# Refining a nanobody against a glycosyl transferase family 28 protein

The target is a glycosyl transferase family 28 C-terminal domain-containing protein from the Terrabacteria group.

Target sequence: MILVLLGTQNNSFHRLLEEVEKNIKNKTIQEEVIVQAGYTKFESKNMKIIDLMSKEELAEYQDKASLIITHGGVGSIISSIEKGKKVIAVPRKHEYGEHVNNHQIQIIKDFTDKGYIIGIENVEDLHDAIIKSKTFEPIKYQPNNSKMLKIIENFIENI

Starting nanobody, numbered sequentially: QVQLQESGGGLVQAGGSLRLSCAVSGSSLSNVIVDWYRQAPGKQRELVASLLFGVVPRYADSVKGRFTITRDNAKNTVYLQMNSLKPEDTAVYYCHALEFDDYTNLPKGDYWGQGTQVTVSS

Computed backbone of the complex, before any changes:
């Protein structure tokens, strides 16, 4: 199954779910899709929309996922990488009212550049990212890995 | 709201070992920076070790090679394994958590445990 993580914040990320819906309808996605929607309201016959997940439910879905499509929350990205999952990350953007700033863009770029995830800037690129994910070989998480250390140090320095 | 419960302190002879525990509730370890601080009588509180977002450990120079920070994700708990203890390691040890907002990627709160006494006799 594919897990979509939008977080639990007040701002909507409706734009991402519209793009996921398109990829289900065009058969790019043929697996079950489960969504942690948080505040985002979206009606679909093609996705299981869950507003609230417990920490335990979220971890269970992450363990079961074949692919995780997520917003650019550092916790969502790290917890998915730690479980050895393939991750597509899409930034929430200020210009669409999805975020108070654009801080998600940089963290997604840093994880992408180090080979941990497939980062895309535009939701329209989701189709190609899903196809790429089928052959993507993410860097495995290891404790004290210098690539992870550098990403986290850069994140802390720029907040 | 994040809450921290320390345990594992006590009295130990020099050269001995202790393991401190910090049980974190109210947030996942992937959303926090967990620090261990210590404060000896009459001294300033000092940073000993950190676990960044559950994945990156860091250590003060004074404890490198003797202390190891680890975690148990199922219990949402961080451990400080303290080996080769010296009398100068005697202090109250505090767990601290800096919680991040997964949406903003910014700090949203910091929290302290009550502390646990570690006493290393010569």
């Amino acid at each position: 199954m594919i897990l979509v993580l939008l977080g639990t914040q007040n701002n909507s990320f409706h734009r991402l779910l519209e793009e996921v819906e398109k990829n289900i309808k065009n058969k790019t996605i043929q697996e079950e899709v489960i969504v942690q929607a948080g505040y985002t309201k979206f009606e679909s016959k093609n996705m299981k929309i869950i507003d609230l997940m417990s920490k335990e439910e979220l971890a269970e879905y992450q363990d079961k996922a074949s692919l995780i499509i997520t917003h650019g929350g550092v916790g969502s990205i790290i917890s998915s990488i730690e479980k050895g999952k393939k991750v597509i990350a899409v930034p929430r953007k200020h210009e669409y009212g999805e975020h108070v700033n654009n801080h998600q863009i940089q963290i997604i770029k840093d994880f992408t550049d180090k080979g941990y995830i497939i980062g895309i800037e535009n939701v329209e690129d989701l189709h190609d990212a899903i196809i790429k994910s089928k052959t993507f070989e993410p860097i495995k998480y290891q404790p004290n890995n210098s690539k992870m250390l550098k990403i986290i140090e850069n994140f802390i320095e720029n907040i | 709201q994040v809450q921290l419960q320390e345990s594992g302190g006590g009295l130990v002879q020099a050269g001995g070992s202790l393991r401190l525990s910090c049980a974190v509730s109210g947030s996942s370890l992937s959303n926090v920076i967990v620090d261990w601080y210590r404060q000896a009588p009459g001294k300033q509180r000092e940073l000993v070790a950190s676990l960044l977002f559950g994945v990156v450990p860091r250590y003060a120079d004074s404890v490198k090679g003797r202390f190891t920070i680890t975690r148990d994700n199922a219990k949402n708990t961080v451990y400080l394994q303290m080996n080769s203890l010296k009398p100068e390691d005697t202090a109250v040890y505090y767990c601290h958590a800096l919680e991040f907002d997964d949406y903003t990627n910014l700090p949203k709160g910091d929290y302290w445990g009550q502390g646990t006494q570690v006493t290393v006799s010569s």

All structures and outcomes here are predictions, obtained by scoring modelled complexes rather than by measurement.

## Asp102Leu + Asn105Leu

Problem: In the binder's CDR3, Asp102 hydrogen-bonds to target His71, Ser76 and the Val74–Ser76 backbone, and Asn105 to the target backbone at Gly72 and Val74. What happens with leucine at both?

Solution: The mutant is far inferior by the score and has no reliable pose. Leucine side chains cannot hydrogen-bond, a likely cause.

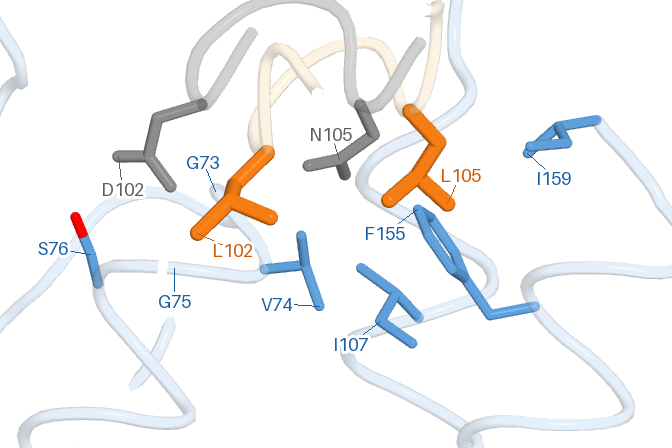
Asp102Leu + Asn105Leu overlaid on the earlier pose, with old side chains gray, new ones orange, and target residues including Gly73–Ser76 blue. These views use one predicted model apiece and draw its polar contacts as dashes; the text goes by what most predictions agree on, which may be fewer bonds.

## Asn31Gly + Tyr103Thr

Problem: Binder Asn31 in CDR1 grazes target Gly75, while Tyr103 in CDR3 contacts target Gln9, Asn11, Arg92, Glu98–Val100 and Gln104. How do smaller residues fare?

Solution: They are superior by the score, and both are kept. Gly31 makes no lasting contact, while Thr103 retains packing against target Gln9 and Arg92 and a backbone hydrogen bond to Gln104. Binder Ser30 gains contacts with target Gly75 and Ile78, which may contribute.

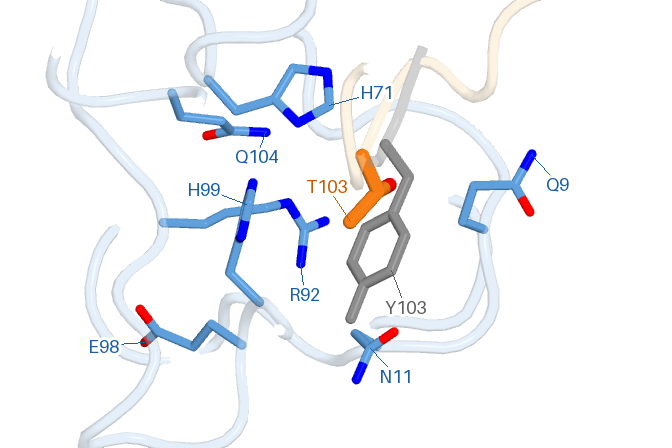
Tyr103Thr beside target Gln9, Arg92 and Gln104.

## Asp102Tyr + Pro107Asp

Problem: Binder Asp102 bonds to the target's Val74–Ser76 backbone, and Pro107 in CDR3 rests against target Ile159. What do tyrosine and aspartate do?

Solution: By the score, this mutant is far inferior to the best design so far, and its placement is uncertain. Tyrosine may crowd the site, and aspartate probably suits isoleucine poorly.

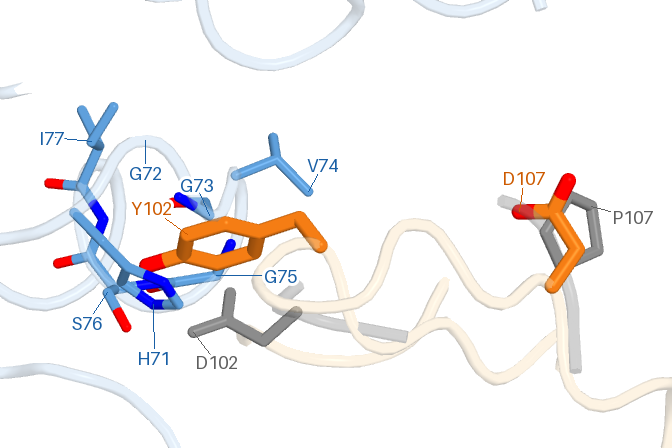
Asp102Tyr + Pro107Asp overlaid on the earlier pose, with target His71–Ile77.

## Ser27Thr + Arg58Gln

Problem: Binder Ser27 in CDR1 brushes target Lys55, and Arg58 in CDR2 forms a salt bridge with target Glu153. What follows from threonine and glutamine?

Solution: The result is far inferior by the score, with no dependable pose. Losing the positive charge is a plausible reason.

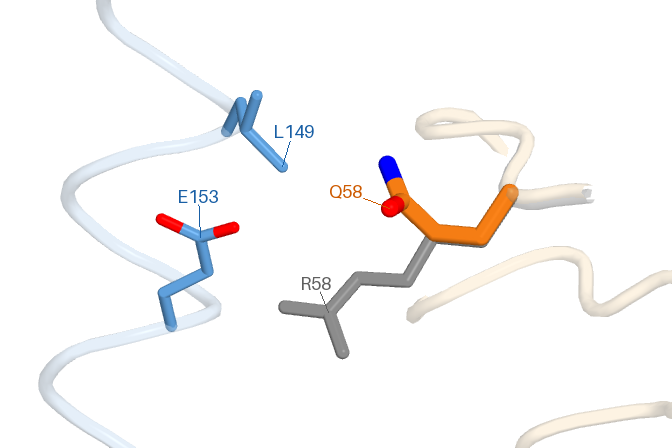
Arg58Gln overlaid on the earlier pose, near target Leu149 and Glu153.

## Ile33Val + Asn105Met

Problem: Binder Ile33 in CDR1 lightly touches target Ile156, while Asn105 adds packing against target Val74 and Phe155 to its hydrogen bonds. How do valine and methionine compare?

Solution: They prove far inferior by the score, leaving the pose unsettled. Methionine could supply packing, but probably cannot replace the amide's bonds.

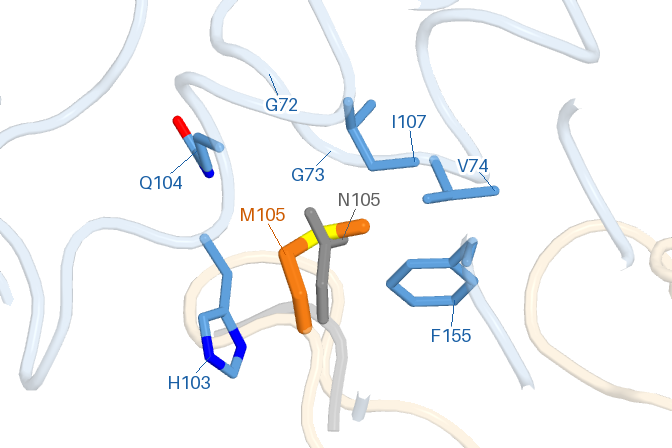
Asn105Met near target Gly72, Val74 and Phe155.

## Gly54Asp + Asp102Glu

Problem: Binder Gly54 in CDR2 skims target Tyr141, and Asp102 bonds to target His71 and Val74–Ser76. What if one acid is added and another lengthened?

Solution: This pair is far inferior by the score and cannot be placed confidently. Glutamate may overreach, though replacing the flexible glycine could also be responsible.

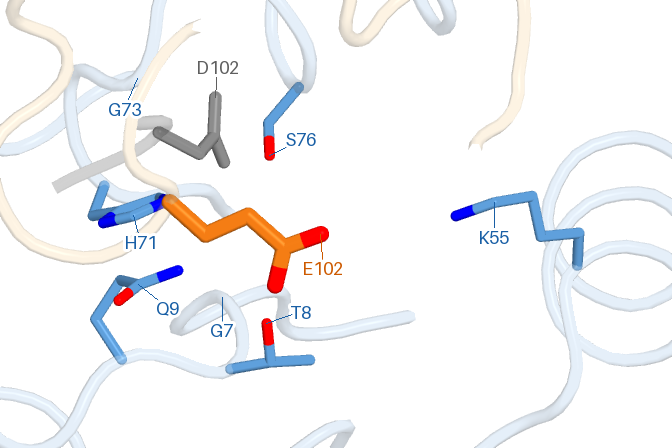
Asp102Glu overlaid on the earlier pose, near target His71, Gly73 and Ser76.

## Ser28Thr + Gly31Leu

Problem: In the binder's CDR1, Ser28 lies against target Lys55, and Gly31 has no regular partner. What does extra bulk bring?

Solution: Superior by the score, this becomes the best design so far. Thr28 only grazes target Lys55, but binder Leu31 and Asp102 now pack against target Gly75, possibly giving a closer fit.

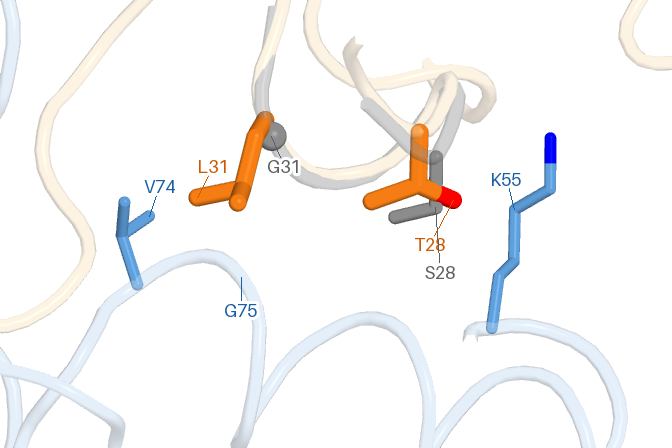
Ser28Thr + Gly31Leu with target Lys55, Val74 and Gly75.

## Ser27Glu + Asp101Thr

Problem: Binder Ser27 brushes target Lys55, and Asp101 in CDR3 hydrogen-bonds to target Gln9. What happens when the negative charge changes loops?

Solution: The mutant is far inferior by the score. Glu27 scarcely reaches target Lys55, Thr101 loses target Gln9, and binder Ser30 and Val55 shed some packing. These uncompensated losses may explain the drop.

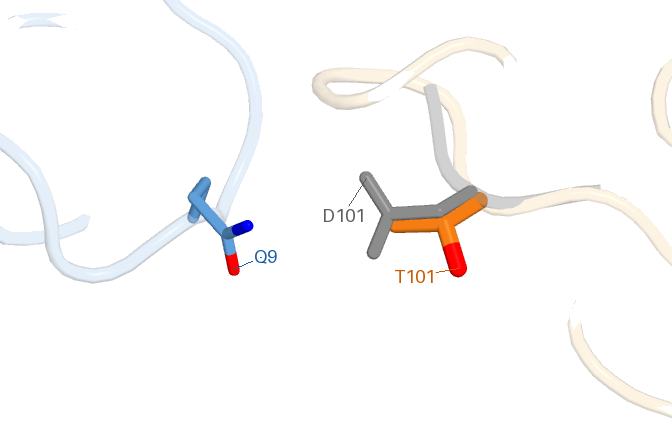
Asp101Thr with target Gln9.

## Val56Thr + Arg58Met

Problem: In the binder's CDR2, Val56 nestles against target Met148, Leu149 and Ile152, while Arg58 pairs with target Glu153. How do threonine and methionine fare?

Solution: By the score they are far inferior, and no clear pose emerges. A hydroxyl in a hydrophobic patch and a missing salt bridge could each be costly.

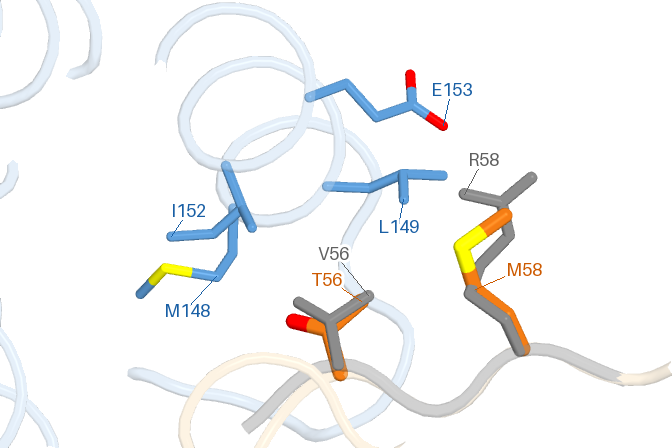
Val56Thr + Arg58Met overlaid on the earlier pose, with target Met148, Leu149, Ile152 and Glu153.

## Arg58His + Thr103Ser

Problem: Binder Arg58 pairs with target Glu153, and Thr103 packs against target Gln9, Arg92 and His99. What do histidine and serine change?

Solution: The outcome is far inferior by the score. His58 hardly reaches target Leu149 and Glu153. Ser103 bonds through its backbone to target His99 and Gln104 but packs only against Gln9. The lost salt bridge and packing probably matter.

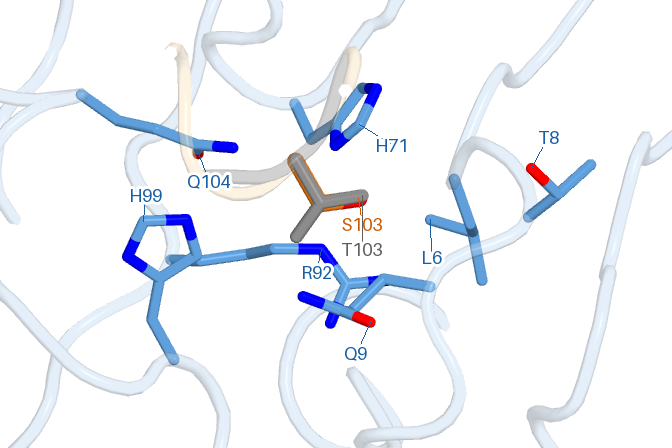
Thr103Ser among target Gln9, Arg92, His99 and Gln104.

## Leu31Trp + Asn105Trp

Problem: Binder Leu31 rests on target Gly75, and Asn105 bonds to target Gly72 and Val74. What is the effect of two tryptophans?

Solution: Far inferior by the score, the mutant lacks a trustworthy pose. Either ring may be too large so near the target backbone.

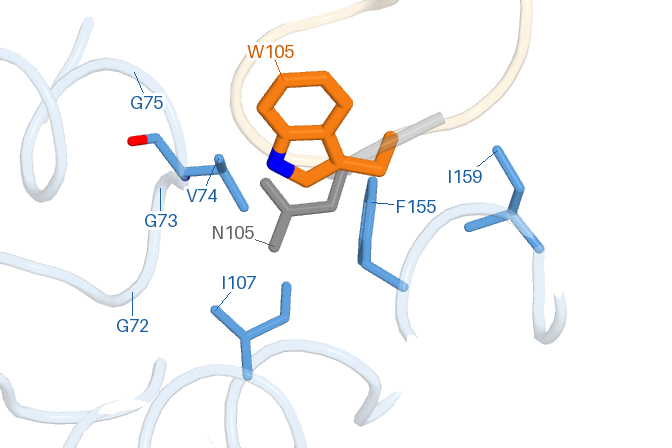
Asn105Trp near target Gly72–Gly75 and Phe155.

## Ser30Tyr + Asp110Glu

Problem: Binder Ser30 in CDR1 touches target Gly75 and Ser79, while Asp110 in CDR3 has no consistent target contact. How do longer side chains fare?

Solution: They are superior by the score and carry forward. Tyr30 lies along target Ile78, Ser79 and Glu82, hydrogen-bonding to Glu82 as binder Asn73 loses that bond. Glu110 remains unengaged, so tyrosine is the likelier contributor, although it is not tested alone.

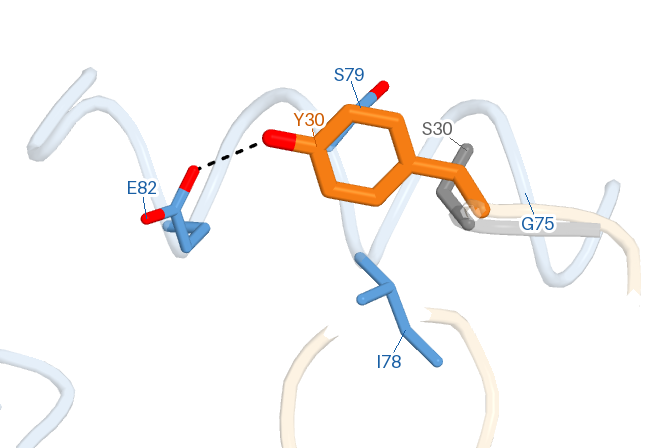
Ser30Tyr with target Gly75, Ile78, Ser79 and Glu82.

## Pro57Asn + Leu106Ser

Problem: Binder Pro57 in CDR2 grazes target Asn144, and Leu106 in CDR3 packs against target His103 and Ile159. What do polar replacements do?

Solution: The mutant is roughly level by the score and is not kept. Asn57 gains packing and a backbone hydrogen bond with target Asn144, while Ser106 merely brushes target Asn101 and His103. Gain and loss may cancel.

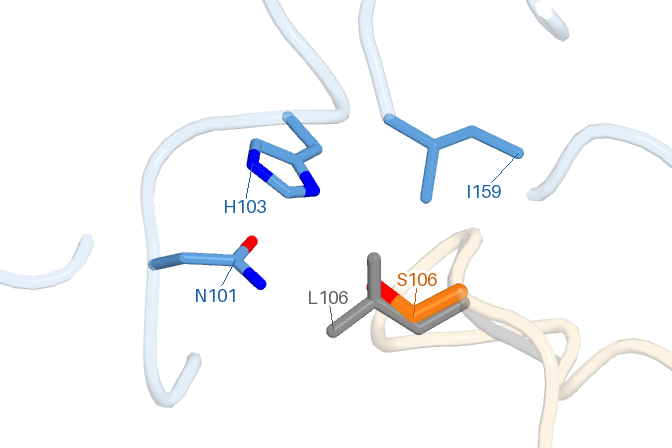
Leu106Ser with target Asn101, His103 and Ile159.

## Glu99Asp + Asn105Gly

Problem: In the binder's CDR3, Glu99 has no steady target partner, whereas Asn105 bonds to target Gly72 and Val74. What comes of trimming both?

Solution: The trimmed mutant is far inferior by the score. Asp99 stays unengaged, and Gly105 only skims target His103, Phe155 and Ile159. The missing amide is the likely cause.

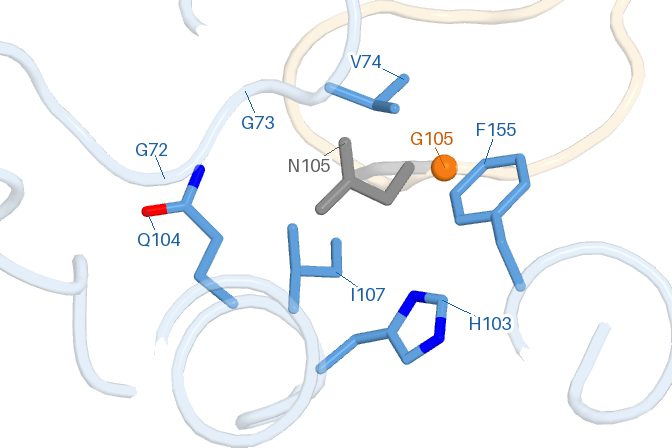
Asn105Gly near target Gly72, Val74, His103 and Phe155.

## Tyr30Ser + Asn105Leu

Problem: Binder Tyr30 bonds to target Glu82, and Asn105 to the target backbone. How does restoring serine combine with leucine?

Solution: The combination is far inferior by the score, and its pose is unresolved. Both substitutions probably remove hydrogen bonds, so neither can be singled out.

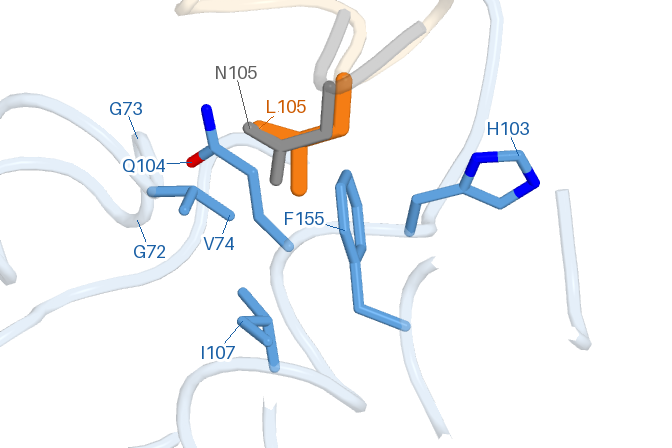
Asn105Leu near target Gly72, Val74 and Phe155.

## Leu52Val + Asp102Asn

Problem: Binder Leu52 in CDR2 meets target Ile152, and Asp102 bonds to target His71 and Val74–Ser76. How do chemically similar replacements compare?

Solution: They are inferior by the score. Val52 still meets target Ile152, and Asn102 keeps the bonds to target Val74–Ser76 but loses His71. Preserving aspartate's shape may limit the damage, while losing its charge may still cost something.

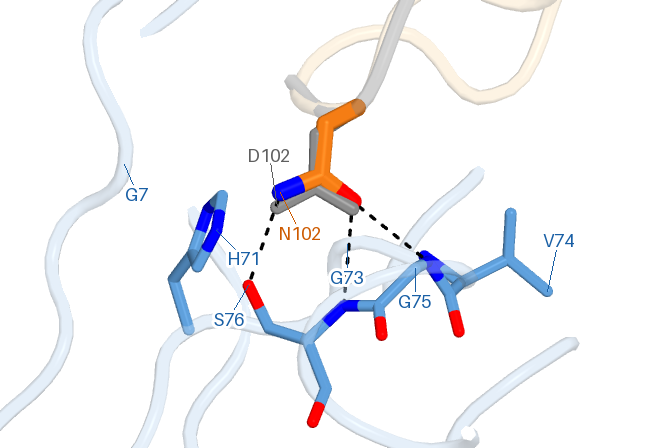
Asp102Asn with target His71 and Gly73–Ser76.

## Leu31His + Leu106Gln

Problem: Binder Leu31 packs against target Gly75, and Leu106 against target His103 and Ile159. What happens when both turn polar?

Solution: The mutant is superior by the score, and both substitutions stay. His31 only grazes target Gly75. Gln106 gives up target Ile159 but packs against and hydrogen-bonds to His103. That bond, which the shorter serine does not make, may explain the gain.

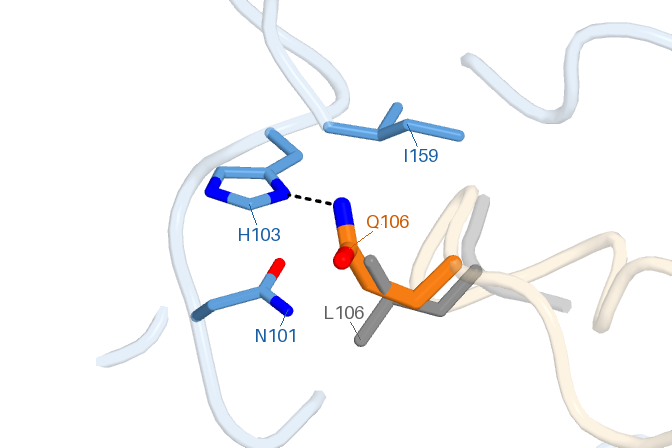
Leu106Gln with target Asn101, His103 and Ile159.

## Ser28Thr + Ser30Tyr + Asn31His + Tyr103Thr + Leu106Gln + Asp110Glu

The best design overall carries these substitutions. It is far superior to the start by the score, and its interface is predicted with confidence.

Final sequence: QVQLQESGGGLVQAGGSLRLSCAVSGSTLYHVIVDWYRQAPGKQRELVASLLFGVVPRYADSVKGRFTITRDNAKNTVYLQMNSLKPEDTAVYYCHALEFDDTTNQPKGEYWGQGTQVTVSS

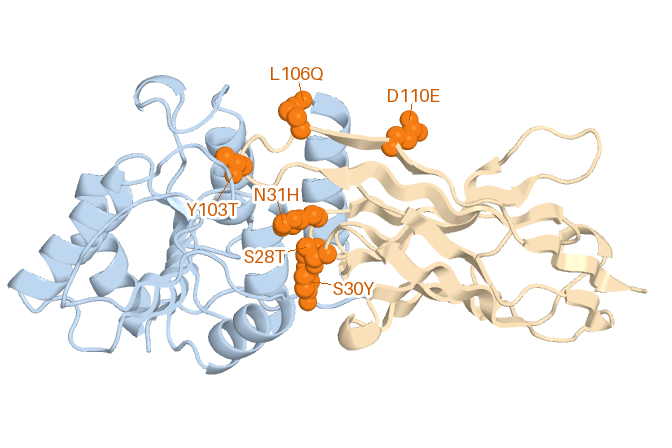
The final complex, with the target pale blue, the binder pale orange and side chains that differ from the start as orange spheres.

What does this target want from a binder? The predictions favor short polar side chains where its Val74–Ser76 helix begins, namely binder Asp102 and Asn105. The first turn of a helix exposes backbone NH groups, which suit an aspartate well.

They also favor hydrophobic binder residues at 52, 53, 55, 56, 100 and 107, covering target Ile78, Tyr141 and the nonpolar face from Met148 to Ile159. Binder Arg58 and Arg71 supply positive partners for target Glu153 and Glu82. Around this core, the preferred binder has Tyr30 bonding to target Glu82, Gln106 bonding to target His103, and a compact Thr103.

Because the substitutions come in pairs, individual preferences remain inferences. With that caution, the predictions argue against enlarging or neutralizing binder Asp102, replacing Asn105 with glycine or a hydrophobic residue, or giving up the charge of Arg58.